Reading substitutions in a minibinder against a phage coiled-coil protein

A lone cysteine sits among the leucines, isoleucines and valines of this binding site, a long and mostly helical surface on a coiled-coil protein of phage origin. The binder is a helical miniprotein of 70 residues. All structures and binding effects here are computed, not measured, and may be mistaken.

Target sequence: MIAELTAAMTAIRETAQIAKLMNEAKTQAEVNAAIGELNSKLASIQHECVSLVELVSTYQEINASLKAKIAEFENFEAQTEGYILNQLESGTFVYSKEVTVNGGSIIMHLCPKCFGQKIVSILQPFPVREYEFFHKSRCLYCENQFLMNKNPDYVSPPSIEELARKLNGNL

Starting binder: SSIFDEIVEAIEEIVDIAEEMDPPKAKILARPLIQLIDTLISRAEAIDDESLDDIIERLEEERERLEALL

Backbone model:
């Protein structure tokens, strides 16, 4: 690229000198020589300029790609506004935001893996089960599952000894 | 300033010289220079970049100056 630019600039400056010599020429032989040199230099300039335009087209494509990535980052920042990194009672790290819905308040959680990839995925809860110590949620995008906060309705399952008494119950 | 600015400035200098030439010599210079300018405009338009709009306009102005010599 730099070599082509230098060659093009040199050829243009030489063309200006040839034009001056042509203007000062006194004989037809001098004019004819200048014409030959002029045509040669202009062809060379056209060749170098075609190469430069192709390089600029490549940079334009790169620039458009970068602008698209910037727009993706700006959209991601807008979608994740207010989410903060939070450690849940299970020890799991997620991004959380308190959101008001119809006068009530809920806490929304984003998948931490997808968040690192600039993908917004709200974790979806599994149904609550009484023998599960922690609530569970899943990311529908990457399909990972996460232990969340403690189930306040947790009920310890019967011990083996307790089950044995029930099965052998004193009729 | 870009390298395109420098190319256009050099073309403007050549056109200045052409306008000082005797008419037969001016025509000999103007014809191939118009072809060069047309090539440059065509390529710059293919890039379709707003940063080149000023360059294209300047080249079109120089093209008109050369047409007047024909």
């Amino acid at each position: 690229m730099i070599a082509e630019l230098t060659a093009a600039m040199t050829a243009i400056r030489e063309t200006a000198q040839i034009a001056k010599l042509m203007n000062e020429a006194k004989t037809q032989a001098e004019v004819n020589a200048a014409i030959g040199e002029l045509n040669s230099k202009l062809a060379s300039i056209q060749h170098e300029c075609v190469s430069l335009v192709e390089l600029v087209s490549t940079y334009q494509e790169i620039n458009a790609s970068l602008k698209a990535k910037i727009a993706e980052f700006e959209n991601f920042e807008a979608q994740t506004e207010g989410y903060i990194l939070n450690q849940l009672e299970s020890g799991t790290f997620v991004y959380s935001k308190e959101v008001t819905v119809n006068g009530g308040s809920i806490i929304m959680h984003l998948c931490p893996k997808c968040f690192g990839q600039k993908i917004v995925s709200i974790l979806q809860p599994f149904p609550v089960r009484e023998y599960e110590f922690f609530h569970k949620s899943r990311c529908l995008y990457c399909e990972n599952q996460f232990l969340m906060n403690k189930n306040p309705d947790y009920v310890s399952p019967p011990s083996i000894e307790e089950l044995a008494r029930k099965l052998n119950g004193n009729l | 300033s870009s390298i395109f600015d420098e190319i256009v400035e050099a073309i403007e200098e050549i056109v200045d010289i052409a306008e000082e030439m005797d008419p037969p010599k001016a025509k000999i210079l103007a014809r191939p220079l118009i072809q060069l300018i047309d090539t440059l405009i065509s390529r710059a338009e293919a890039i379709d970049d707003e940063s080149l709009d000023d360059i294209i306009e300047r080249l079109e102005e120089e093209r008109e100056r050369l047409e007047a010599l024909l």

In the starting model, the binder's first helix runs along target residues L5 to K20, with its F4 reaching over to target V56. Its second helix follows the target from M22 to V56. Each mutant is compared with the parent sequence, meaning the best design up to that point. Substitutions always refer to the binder.

1. After T39V and R43K, the binder is predicted to have about the same affinity as the parent sequence. Both positions are in helix 2, where T39 only grazes target Q46 and V50, and R43 lies against target V50 and V53. Valine replaces a hydroxyl with a methyl, and lysine keeps the positive charge on a slimmer tip. The mutant cannot be placed reliably on the target, so its contacts are unknown. The parent stays.

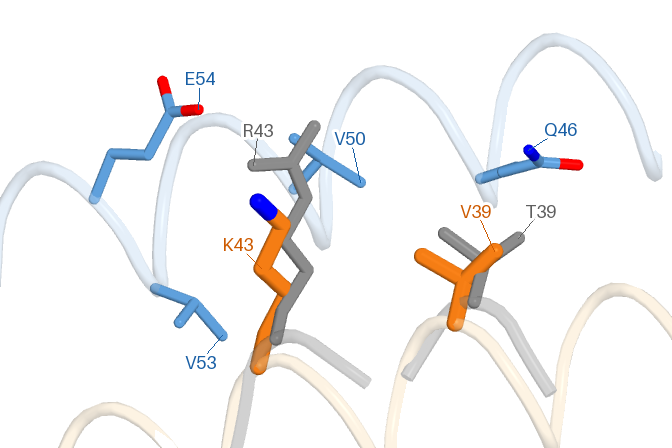
R43K and T39V near target Q46, V50, V53 and E54, with old side chains in gray, new ones in orange and target residues in blue. Each close-up shows one of several predicted models, with close polar atoms joined by dashes; some don't hold up in repeat predictions, and the text doesn't count them.

2. With S2G and E61D, modelled affinity seems about the same as the parent's. Position 2 is in the opening loop and position 61 in helix 3, and neither makes steady contact with the target before or after. Binder I3 loses its contact with target M9, at no evident cost. Neither substitution is kept.

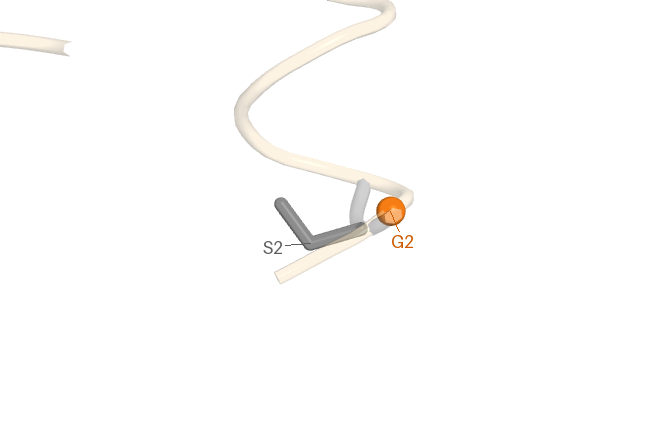
S2G, with the old binder laid onto the new pose and no target residue close enough to draw.

3. Introduced into the parent sequence, I47V produces essentially no change in predicted binding. I47, at the end of helix 2, rests on target V53 and V56. Valine is also branched and hydrophobic but one carbon smaller, so this is a mild trim. Its own contacts cannot be read because the mutant's placement is uncertain, and the parent is retained.

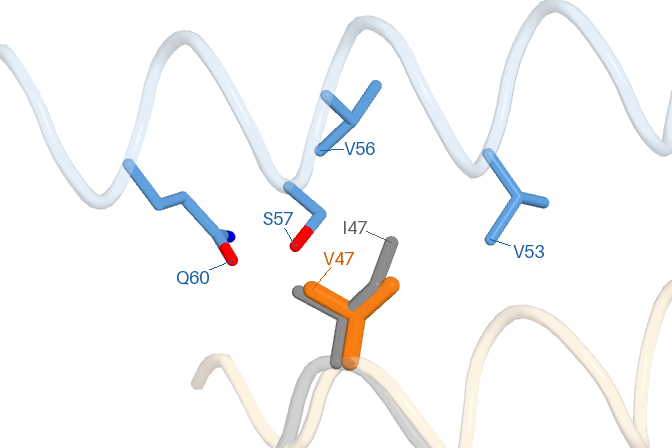
I47V beside target V53, V56, S57 and Q60.

4. L36N with I47M leaves the design a weaker binder in the prediction. In the parent, L36 in helix 2 packs against target I45 and Q46, while I47 covers the target's V53 and V56. Asparagine brings a polar amide to a hydrophobic contact, and methionine trades a compact branch for a flexible chain. Either could be costly, but they come together and no dependable pose emerges. Both are dropped.

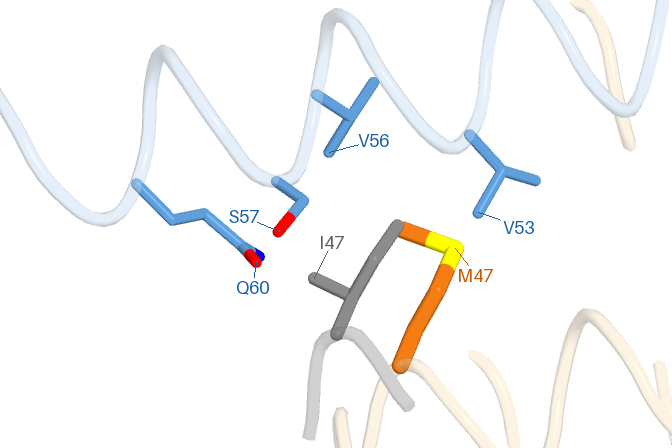
I47M with target V53, V56, S57 and Q60.

5. The interaction made by the E6S, L29Q mutant is computed to lose strength against the parent. E6 in helix 1 lies on target M9, and L29 in helix 2 meets target L38. Serine has little reach, and glutamine is a polar partner for a leucine, so lost hydrophobic packing is a plausible cause. With the new binding mode unresolved, that remains an inference, and the parent stands.

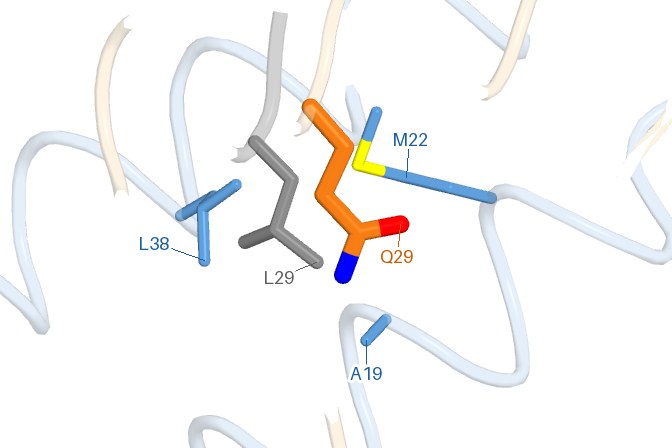
L29Q near target A19, M22 and L38.

6. The I17M, L40Q mutant shows roughly unchanged predicted binding. I17 in helix 1 contacts target A19 and K20, and L40 in helix 2 sits on the target's cysteine, C49. Methionine stays hydrophobic, while glutamine adds polarity on a chain of similar size. There is no trustworthy pose to show how either is accommodated, and neither is carried forward.

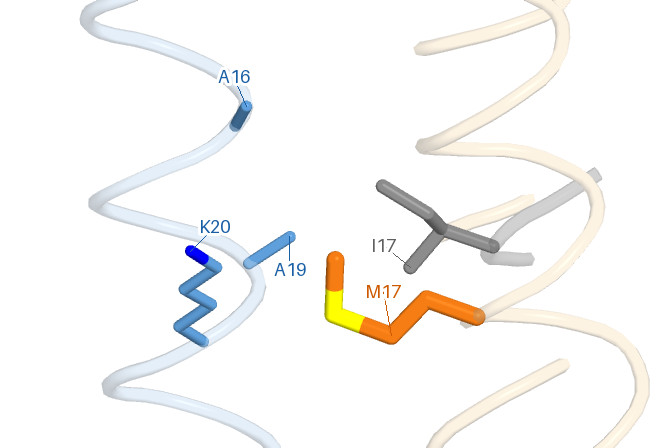
I17M beside target A16, A19 and K20.

7. After I14W and I17T, the binder is expected to lose affinity relative to the parent. These helix 1 isoleucines lie over target T15 and A16 and over target A19 and K20, respectively. Tryptophan may be too bulky where the helices approach closely, and threonine offers less hydrophobic surface. The mutant's position on the target is too uncertain to check either idea, and the pair is discarded.

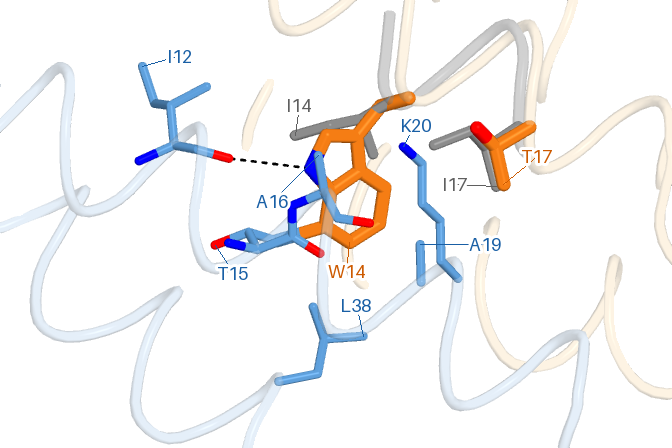
I14W and I17T among target I12, T15, A16, A19, K20 and L38.

8. On its own, T39V appears to leave computed affinity about where the parent has it. The threonine only brushes target Q46 and V50, so losing its hydroxyl may matter little. As in mutant 1, the valine's contacts cannot be established. The starting sequence remains the parent.

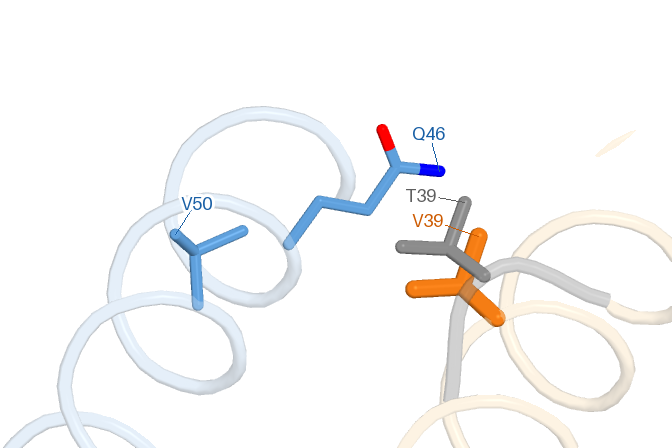
T39V next to target Q46 and V50.

9. Introduced together, I28D and L33D produce little net change in predicted binding. In helix 2, D28 still touches target M22 and I35, as I28 does, while position 33 goes from grazing target L42 to grazing T15 and L38. Nearby, binder M21 and L29 pick up target M22 and let go of A19 and L38, respectively, and binder I17 gains target N23. Aspartate normally suits hydrophobic neighbors poorly, and the contacts do not clearly explain the tolerance. The parent is unchanged.

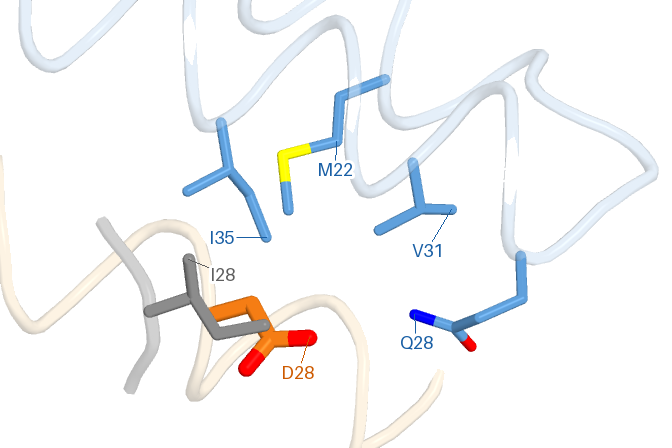
I28D with target M22, Q28, V31 and I35.

10. P32M with D48G makes the design a far stronger binder in the prediction. P32, within helix 2, touches only target L42, whereas M32 spreads across I35, L38, N39 and L42. Methionine's flexible hydrophobic chain suits that patch, and removing proline may also regularize the helix. Position 48 has no steady target contact either way, though glycine could ease the turn in its loop. Elsewhere, binder I3, F4 and I7 gain target I2, L52 and L5, respectively, while contacts from binder I3 to target M9 and from I17 and M21 to target A19 disappear. The methionine is the more visible explanation, but neither substitution is tested alone. This mutant becomes the parent.

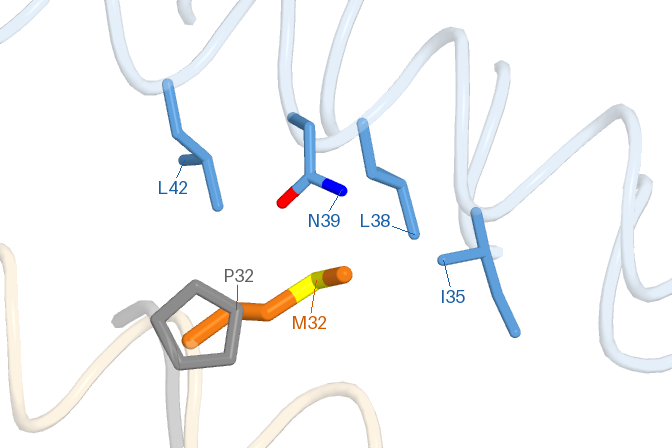
P32M with target I35, L38, N39 and L42.

11. The interaction made by the I47V mutant is predicted to gain strength over this new parent. Here I47 touches just target V53, while V47 touches V53 and S57. Binder D49 in the following loop and binder L52 in helix 3 also settle on target V56, although binder I7 loses target I12 and M32 loses target I35. The smaller side chain may let this end of the binder sit closer. The same substitution is neutral in mutant 3, so its value seems to depend on the surrounding sequence. V47 is carried forward.

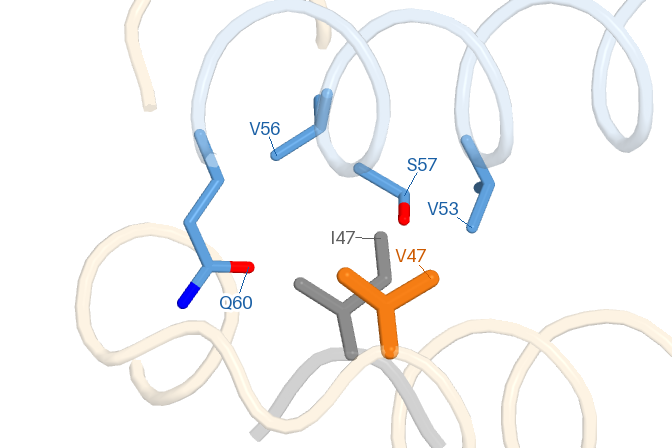
I47V near target V53, V56, S57 and Q60.

12. The K27R, A44N mutant shows greatly reduced predicted binding. Both positions are in helix 2, and 27 has no steady target contact as either residue. A44 scarcely reaches target V53, but N44 presses against it, placing a larger, polar group on a hydrophobic one. Helix 1 contacts change too: binder I7, A10 and I17 lose target L5, M9 and A16, respectively. New contacts, including a salt bridge from binder E13 to target K20, evidently do not compensate. Crowding at 44 is a reasonable suspect, though R27 cannot be excluded. Both are rejected.

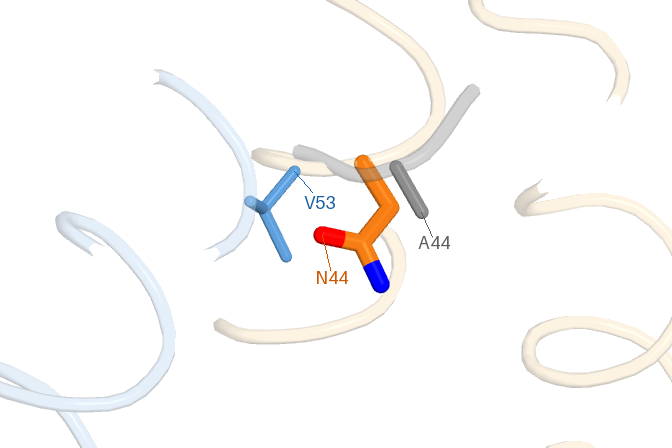
A44N beside target V53.

13. After I7V and A10N, the binder is predicted to suffer a large loss in affinity. In helix 1, I7 reaches target L5 and C49, whereas V7 touches only I12. A10 lies on target M9 and I12, and N10 keeps only I12. Binder F4, I14 and I17 also lose target L52, I12 and A16, respectively, despite some new contacts around target A19 and M22. Shortening one hydrophobic side chain while adding a polar one nearby probably disturbs the helix's seating, but their shares cannot be separated. The parent stays.

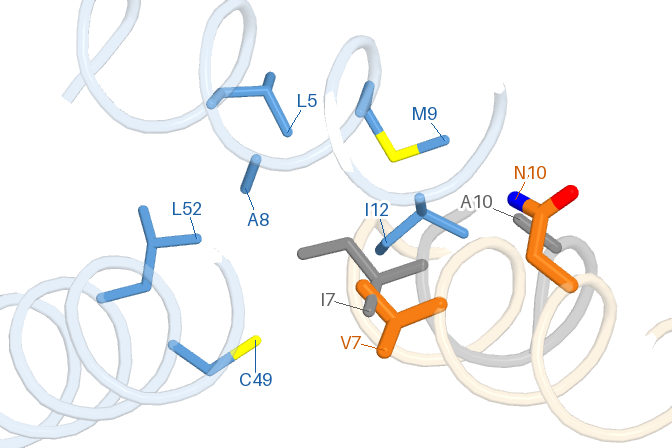
I7V and A10N among target L5, A8, M9, I12, C49 and L52.

14. With E6M and A10G, modelled affinity appears higher than the parent's. M6 keeps the contact that E6 makes with target M9, now with an uncharged, hydrophobic partner for that methionine. G10 gives up M9 and only skims target I12, while binder I7 regains I12. Glycine usually costs helix stability, but here it may allow a closer approach, which would also fit the result with asparagine in mutant 13. The credit belongs to the pair, which becomes the parent.

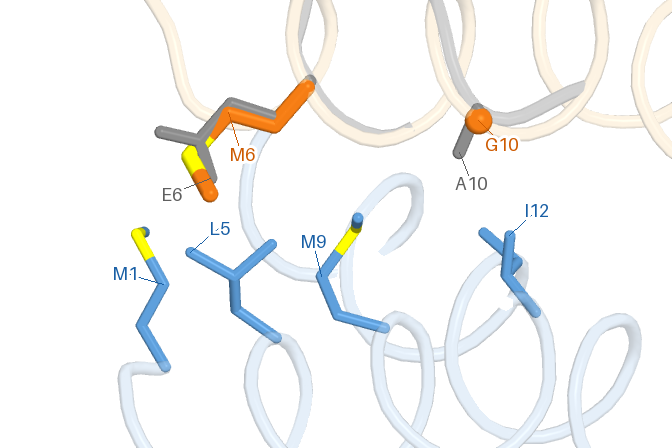
E6M and A10G with target M1, L5, M9 and I12.

15. Introduced into that parent, F4W and D22H produce no appreciable change in computed binding. F4 in helix 1 covers target L52, V53 and V56, and the larger W4 retains only L52 and V53. In the loop, H22 preserves D22's backbone hydrogen bond to target N23 and adds packing against it, while binder I7 loses target I12. The changes may offset each other or simply be minor. Neither substitution is adopted.

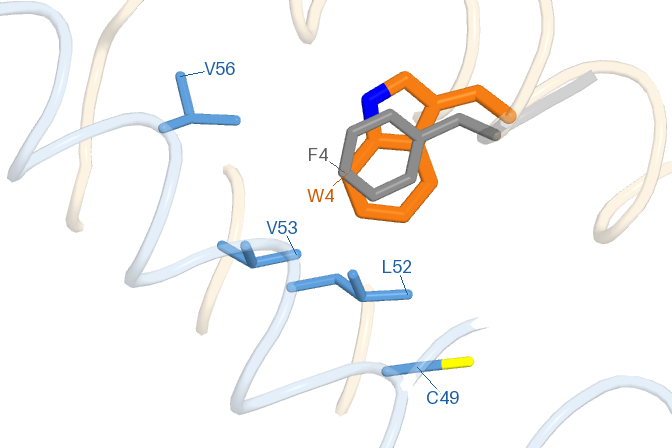
F4W near target C49, L52, V53 and V56.

16. D22S with T39I leaves the design an about equally good binder by prediction. S22 keeps the hydrogen bond to target N23, as one might expect of a bond made through the backbone. I39 rests on target Q46 just as T39 now does, so its extra hydrophobic bulk finds no new partner. Binder I17 regains target A19 without evident benefit, and the parent is kept.

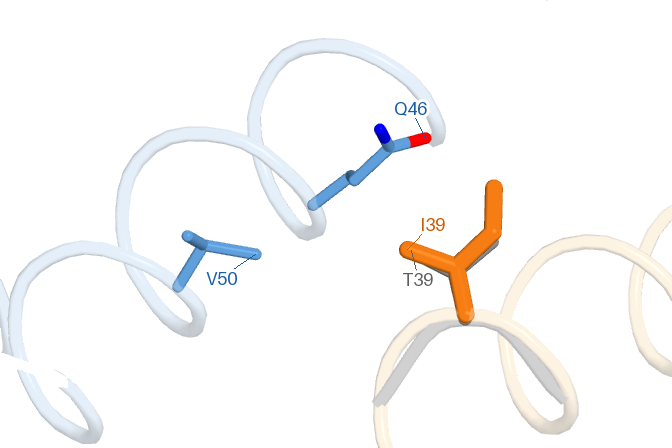
T39I beside target Q46 and V50.

The best design overall is mutant 14, carrying E6M, A10G, P32M, I47V and D48G. It is predicted to bind far better than the starting design, with a confidently modelled interface.

Final binder: SSIFDMIVEGIEEIVDIAEEMDPPKAKILARMLIQLIDTLISRAEAVGDESLDDIIERLEEERERLEALL

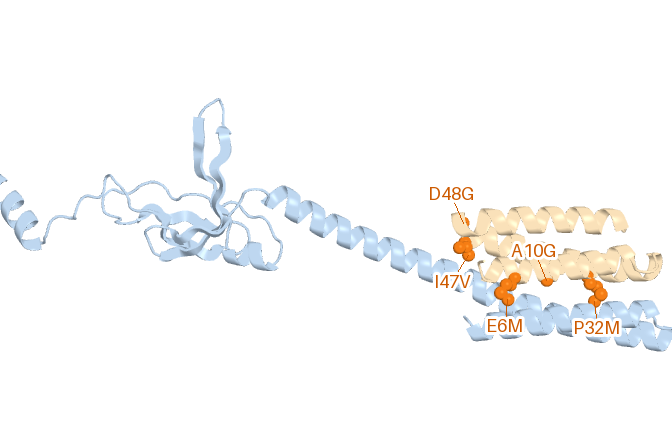
The whole final complex, with the target in pale blue, the binder in pale orange and side chains that differ from the start as orange spheres.

For this target, the predictions favor a long hydrophobic face with carefully sized side chains. On binder helix 1, that means an aromatic residue at 4 against target L52, V53 and V56, methionine at 6 against M9, and isoleucine at 7 reaching L5, A8, I12 and C49. A very small residue at 10 goes with these, and I14 and I17 continue the face toward target K20.

On binder helix 2, they favor M32 across target L38, N39 and L42, leucines at 29 and 36, a small residue at 44, and valine at 47 followed by glycine in the loop. Polar contacts flank this surface in the final model: binder K25 hydrogen-bonds to the backbone of target M22, N23 and A25, and binder R43 forms a salt bridge with target E54. Binder positions 22 and 39 look permissive.

The things to avoid, by the same predictions, are polar residues at binder positions 10, 29, 36 and 44, a shorter side chain at 7, and a bulky one at 14. Each of these appears only alongside another substitution, so treat them as cautions that still need separate tests.